# Reading the interface between a minibinder and a UspA domain

The binder covers an exposed strand edge of a UspA domain-containing protein from Conexibacter, along with flanking helices and an acidic loop. It is an 85-residue helical minibinder. Nobody measured binding here: every structure and outcome is a computed prediction.

Target sequence: MADPTKHVLVLAGLTVVSGALRAALHARAARGPAEFTLLLPASEDGAAGHRERLLVAVERLRADGLDVAGQLGDPDPLLAVRQVWDPVEYDEIVLSTFPPGRSGWLERGVPRALERATGVPVAHVVAESP

Starting binder: MKSLEEIIEELKKYAKIVLKEQKKSPIINIENRQKYKKAIKLLIELVENEELINELKELVRSWKLDEEKVEKIIEKVKEEIKKEQ

Backbone model:
């Protein structure tokens, strides 16, 4: 009996293009079948720039052979997740951020809030900024 | 409340929209996708067959829309509702 495909929601802002996230998604896919949906909260500086960043990330991950799609969401990361999260739809959530001290999401307690809101494993990936 | 026929018509409408969007971009339109998913979730509420419910759930879970699967599942739902009456 084949392992069922897991559906993984990936919450990422500017770090959506990071090498750390790319490596983490590859590691997850190596552990078993996965479909990824990248969720990029849109900032006030316009959807077109966020759309292009998301497109770059999705296309690169697809070129790697991963099953990936993307979506733009509410500028607030918690509202963005609430807009799309349904336990029927997703098994896992990955959170991608900049390191402590350089992440507004970490300062706001987003990882714990996501665990409380979703009730599922939250894998936290920290991008190493140059 | 919406009838079975109304739900199926909504599903067909939004499945076509989502399929067209999917062919043009790997970026999902959340609003149209949500309407597609809502129609399927309403069908899940009408069906008692667990195997069919699981098939419907998979259509909601995967971002990959397959038009043939949607058309086949619609016919299965119609047949199942007749049996349950």
């Amino acid at each position: 009996m084949a392992d069922p495909t897991k559906h993984v929601l990936v919450l990422a802002g500017l770090t959506v293009v990071s090498g750390a996230l790319r490596a983490a998604l590859h590691a997850r896919a190596a552990r078993g079948p996965a479909e990824f949906t990248l969720l990029l909260p849109a900032s006030e500086d316009g959807a077109a720039g966020h759309r292009e960043r998301l497109l770059v990330a999705v296309e690169r991950l697809r070129a790697d052979g991963l099953d990936v799609a993307g979506q733009l969401g509410d500028p607030d990361p918690l509202l963005a997740v609430r807009q799309v999260w349904d336990p029927v739809e997703y098994d896992e959530i990955v959170l991608s951020t900049f390191p402590p001290g350089r992440s507004g999401w970490l300062e706001r307690g987003v990882p714990r809030a996501l665990e409380r809101a979703t009730g599922v494993p939250v894998a936290h990936v920290v991008a190493e900024s140059p | 409340m919406k009838s079975l026929e109304e739900i199926i018509e909504e599903l067909k409408k939004y499945a076509k929209i989502v399929l067209k969007e999917q062919k043009k971009s790997p970026i999902i339109n959340i609003e149209n996708r949500q309407k597609y998913k809502k129609a399927i979730k309403l069908l899940i509420e009408l069906v008692e067959n667990e195997e069919l419910i699981n098939e419907l759930k998979e259509l909601v879970r995967s971002w990959k829309l397959d038009e043939e699967k949607v058309e086949k599942i619609i016919e299965k739902v119609k047949e199942e509702i007749k049996k349950e009456q």

Mutated positions always belong to the binder. Each mutant is made from, and compared with, the best design so far.

## The binder's loops and the strand edge

The first mutant combines I to F at position 27, I to M at 28 and W to F at 63. I27 rests on the target's R51, L54, L55 and G70, I28 pairs backbones with its G70, and W63 lies against its R62 and D67 to A69. The set is predicted to be very harmful. No reliable bound arrangement emerges, so the cause is unclear.

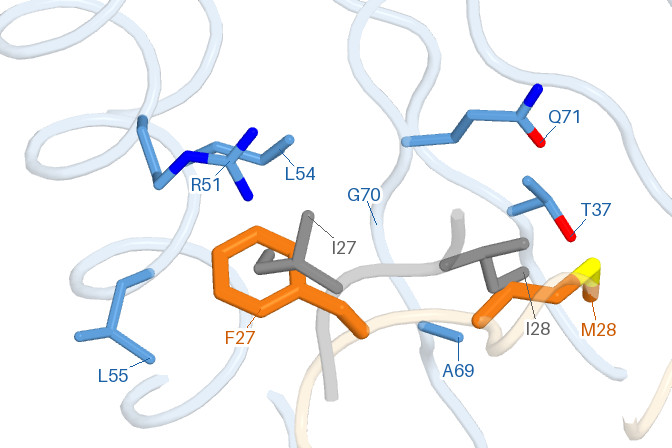
I to F at 27 and I to M at 28 near the target's L54, L55 and G70, with old side chains gray, new ones orange and target residues blue. Dashes in these pictures mark polar contacts in a single prediction; the text follows the consensus of the predictions, so the two can differ.

Next come I to V at position 27, V to A at 60 and K to G at 64. Beyond I27's contacts, V60 touches the target's E89, and K64 forms salt bridges with its E35 and D67. This is also predicted to be very harmful, with no dependable placement. Shortening all three side chains may remove too much contact.

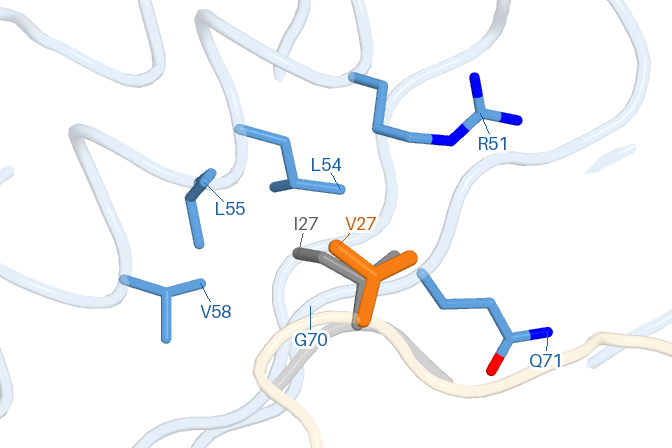
I to V at 27 near the target's R51, L54 and L55.

## The helices and the acidic loop

Q to M at position 34 replaces a hydrogen-bond donor to the target's Q83 backbone. It is predicted to be harmless. Methionine only grazes Q83, suggesting that the bond is dispensable.

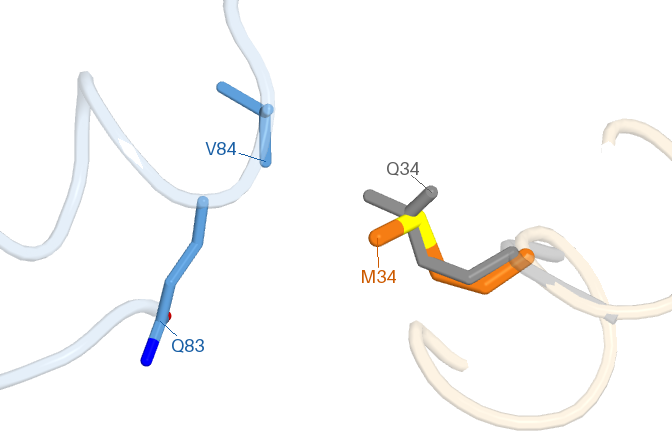
Q to M at 34 near the target's Q83 and V84.

Another mutant has K to M at position 37, E to Q at 58 and V to T at 60. K37 forms a salt bridge with the target's E89, V60 touches E89, and E58 brushes its H7. The predicted effect is harmless. M37 still meets E89, while T60 hydrogen-bonds to the target's V88 backbone, perhaps offsetting the lost bridge.

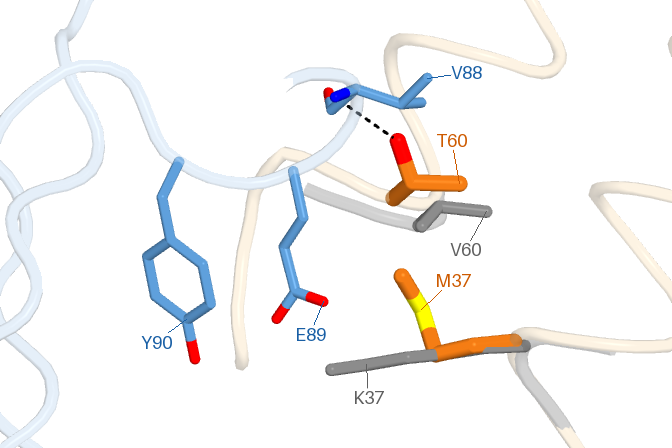
V to T at 60 and K to M at 37 near the target's V88 and E89.

## Across the binding face

I to S at position 28 and K to H at 37 join R to L at 61. I28 lies on the target's A69 and Q71, K37 pairs with its E89, and R61 bonds to its H7, V88 and D91. Together they are predicted to be very harmful, and the binder finds no convincing position. Losing positive charge beside acidic residues may contribute.

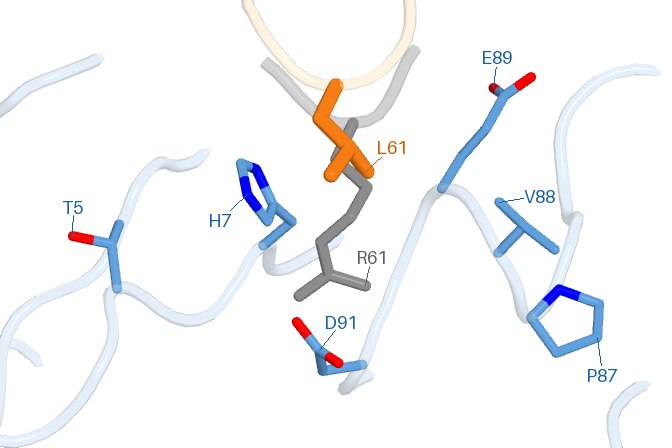
R to L at 61 near the target's H7, V88 and D91.

I to V at position 27, I to S at 28 and I to W at 30 alter isoleucines covering the target's L54 and L55, A69 and Q71, and Q83 and V84, respectively. The prediction is very harmful. V27 keeps its partners, and S28 and W30 gain backbone bonds to the target's L72, but packing on A69, Q71 and V84 disappears. Extra hydrogen bonds apparently do not compensate.

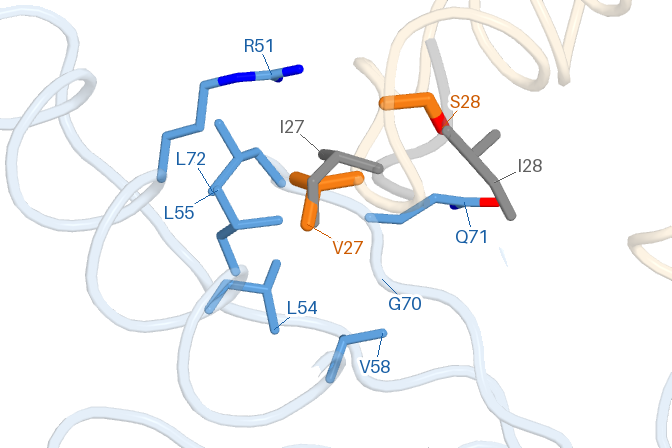
I to V at 27 and I to S at 28 near the target's L55, G70 and L72.

E to Q at position 84 changes a residue with no lasting target contact. It is predicted to be harmless. Glutamine also stays clear, although the binder's S25 loses its bond to the target's R51.

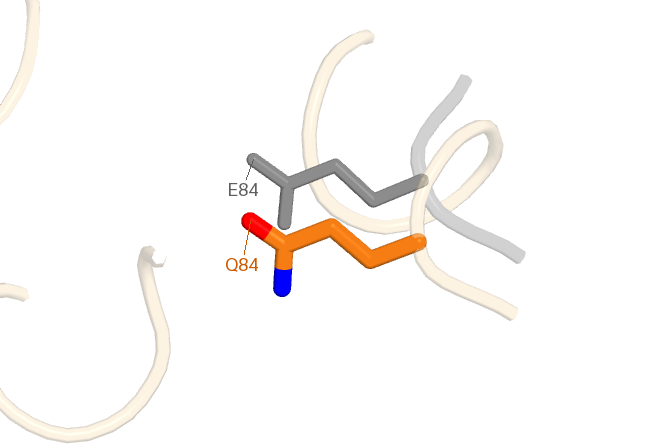
E to Q at 84, with no target residue close enough to draw.

Now I to K at position 27, I to Y at 30 and R to V at 61 change the residues meeting the target's L54 and L55, V84, and D91, respectively. This mutant is predicted to be very harmful and yields no trustworthy complex. A charge against leucines and a lost salt bridge are both plausible causes.

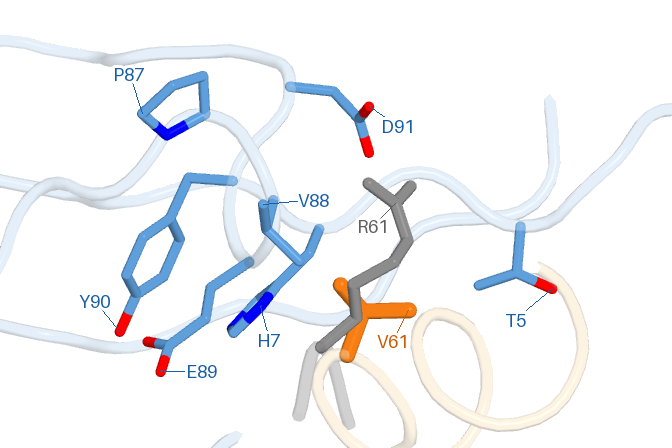
R to V at 61 near the target's H7, E89 and D91.

K to S at position 24, I to V at 53 and E to R at 84 involve no steady target contacts. They are predicted to be harmless. The replacements also stay off the target, which probably explains the tolerance.

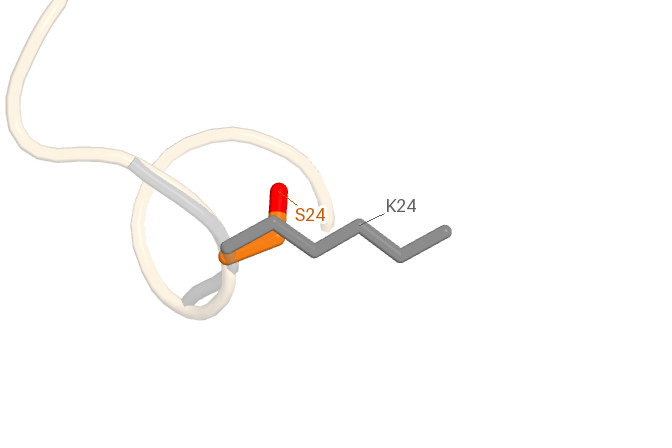
K to S at 24, with no target residue close enough to draw.

## The binder's loop tip

W to I at position 63 replaces a ring that lies on the target's R62 and D67 to A69 and hydrogen-bonds to its F36 backbone. The mutation is predicted to be helpful, giving a new best design so far. I63 keeps D67 to A69, packs against the target's E35 and bonds to it through its own backbone. Isoleucine's compact, branched shape may fit these strands better.

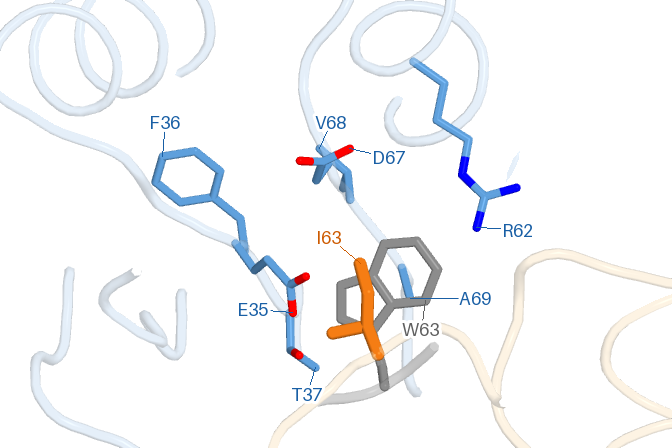
W to I at 63 near the target's E35, D67, V68 and A69.

## The binder's second helix and its neighbors

N to S at position 29 changes a loop residue with no regular target partner. It is predicted to be harmful. Serine has no partner either, and the binder's I28 slips off the target's Q71. The contacts explain little here.

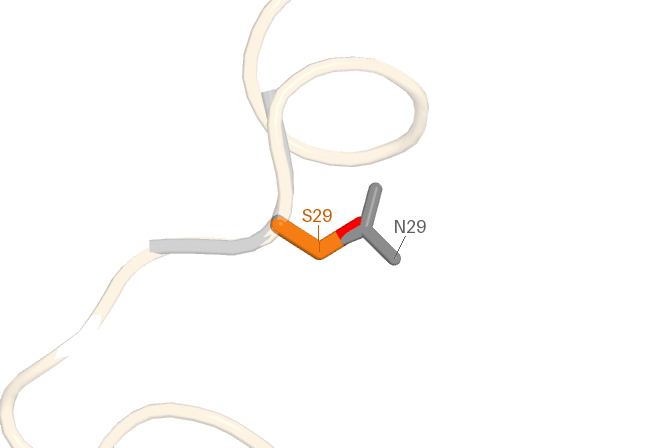
N to S at 29, with no target residue close enough to draw.

Q to E at position 34 revisits the donor to the target's Q83 backbone. The predicted effect is harmful. E34 sits near the target's E89, and the binder's I30 leaves Q83. Since methionine is tolerated here, charge repulsion is a likelier cause than the missing bond.

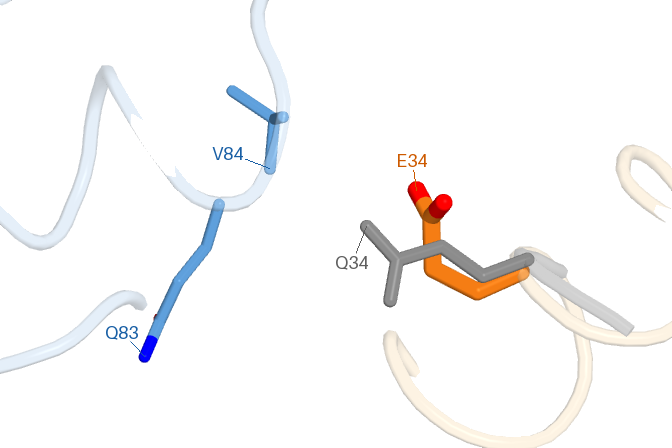
Q to E at 34 near the target's Q83 and V84.

Q to E at position 34 returns with K to H at 41 and V to I at 60. Q34 bonds to the target's Q83, K41 pairs with its D86 and E89, and V60 skims its V88. The combination is predicted to be helpful, and all three are carried forward. H41 hydrogen-bonds to D86 and touches V88, while I60 covers V88 and E89. E34 remains near E89, but the binder's R33 now forms a salt bridge there, possibly easing the repulsion. No single mutation can take the credit.

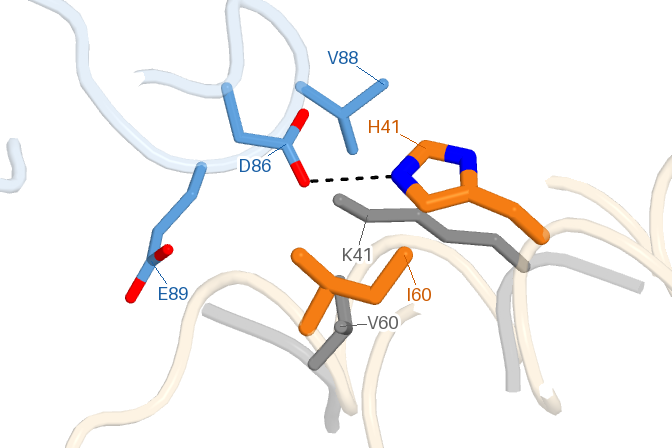
K to H at 41 and V to I at 60 near the target's D86, V88 and E89.

## The acidic loop and the binder's turns

I to V at position 27 accompanies K to E at 57 and I to T at 60. I27 contacts the target's R51, L54 and L55, while K57 and I60 lean on its V88. This is predicted to be very harmful, leaving the binding mode uncertain. Added negative charge and less nonpolar cover near the acidic loop may both count.

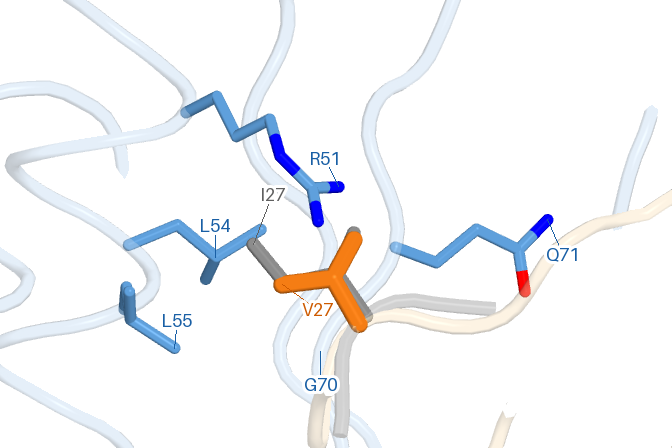
I to V at 27 near the target's R51, L54 and L55.

N to S at position 29 reappears with L to E at 42 and S to P at 62. Only S62 touches the target, faintly, at E35. The trio is predicted to be helpful and joins the best design so far. S29 brushes the target's Q71, P62 stays near E35, E42 makes no steady contact, and the binder's I27 regains the target's G70. These shifts hardly explain the gain, though proline may stiffen its loop.

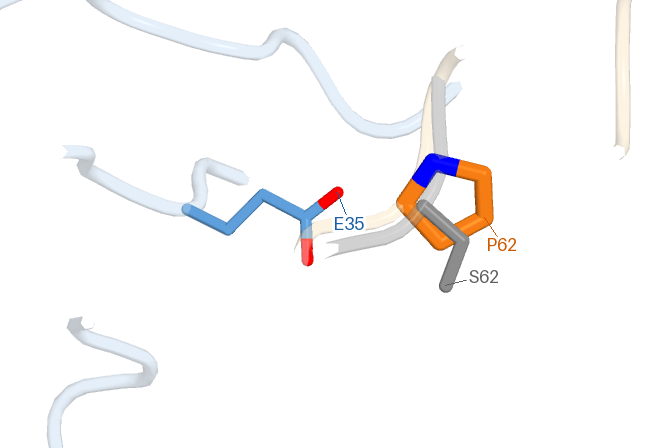
S to P at 62 near the target's E35.

I to V at position 60, R to F at 61 and I to L at 63 alter residues meeting the target's V88 and E89; T5, H7, V88 and D91; and H7, E35 and D67 to A69, respectively. The prediction is very harmful. V60 keeps its partners, but F61 loses arginine's hydrogen bonds and salt bridge, and L63 retains only E35 and A69. Either loss could matter.

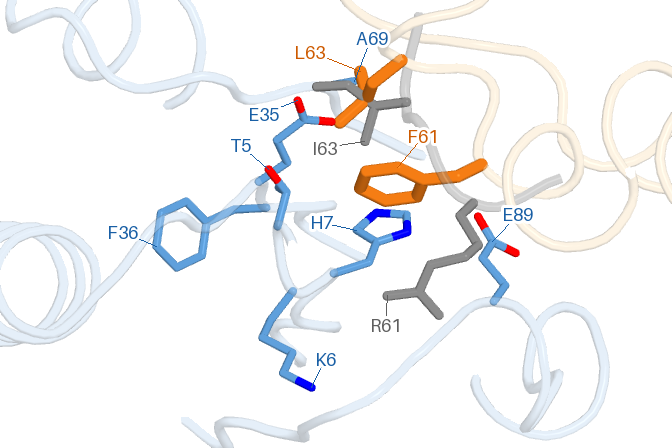
I to L at 63 and R to F at 61 near the target's H7, E35 and A69.

S to F at position 29, E to K at 34 and K to Q at 57 change residues near the target's Q71, E89 and V88, respectively. They are predicted to be very harmful. F29 makes no stable contact, K34 grazes the target's Q83, and Q57 keeps V88. The binder's K37 loses its salt bridge to the target's D86, perhaps outweighing the relief from repulsion.

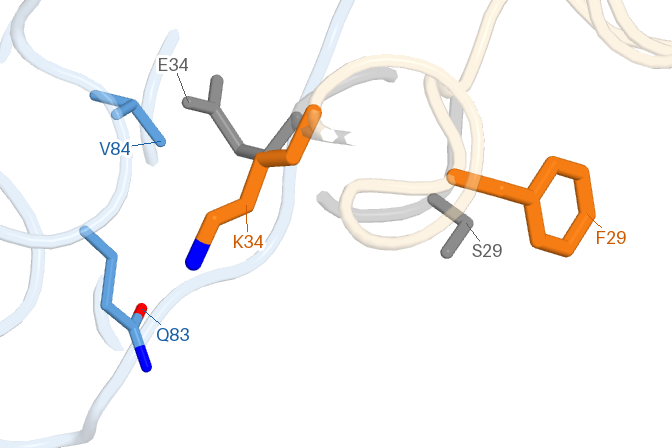
E to K at 34 and S to F at 29 near the target's Q83 and V84.

I to L at position 27, R to K at 33 and K to F at 57 replace residues contacting the target's L54 and L55, E89, and V88, respectively. The mutant is predicted to be harmless and is not carried forward. Each replacement keeps its partners, probably because it supplies similar nonpolar surface or charge.

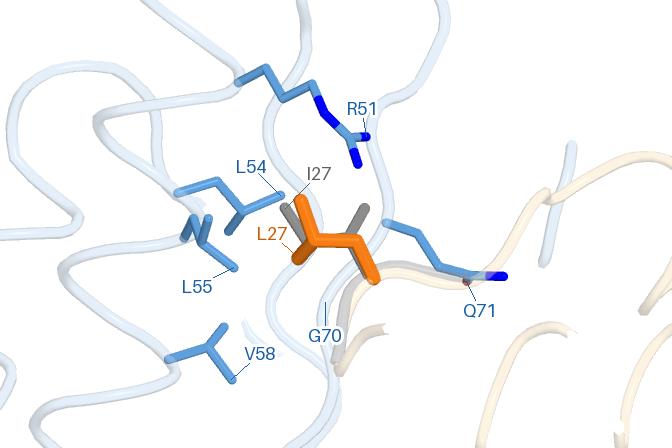
I to L at 27 near the target's R51, L54 and L55.

## The whole interface

The overall best design carries S29, E34, H41, E42, I60, P62 and I63. It is predicted to be far better than the start, with a confidently modelled interface.

Final binder: MKSLEEIIEELKKYAKIVLKEQKKSPIISIENREKYKKAIHELIELVENEELINELKELIRPIKLDEEKVEKIIEKVKEEIKKEQ

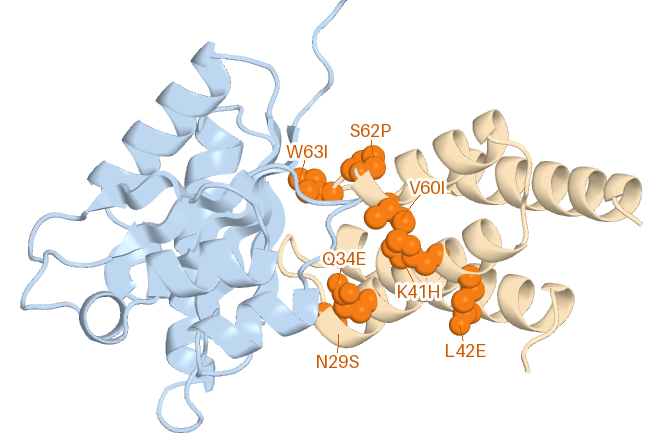
The final complex, with the target pale blue, the binder pale orange and side chains that differ from the start as orange spheres.

The predictions favor backbone pairing of the binder's P26 and I28 with the target's G70, isoleucine or leucine at 27 against its L54 and L55, and isoleucine at 30 against its V84. Isoleucine at 63, over the target's E35 and D67 to A69, is the only gain traced to one mutation.

Around the target's D86, E89 and D91, they favor positive side chains at binder positions 33, 37 and 61, with H41 bonding to D86 and positions 57 and 60 covering the target's V88.

They discourage replacing R61 with a nonpolar residue or I28 with serine, though those mutations appear only in combinations. They also disfavor introducing E34 or S29 alone, even though the best design holds both: a mutation's predicted value depends on the rest of the binder.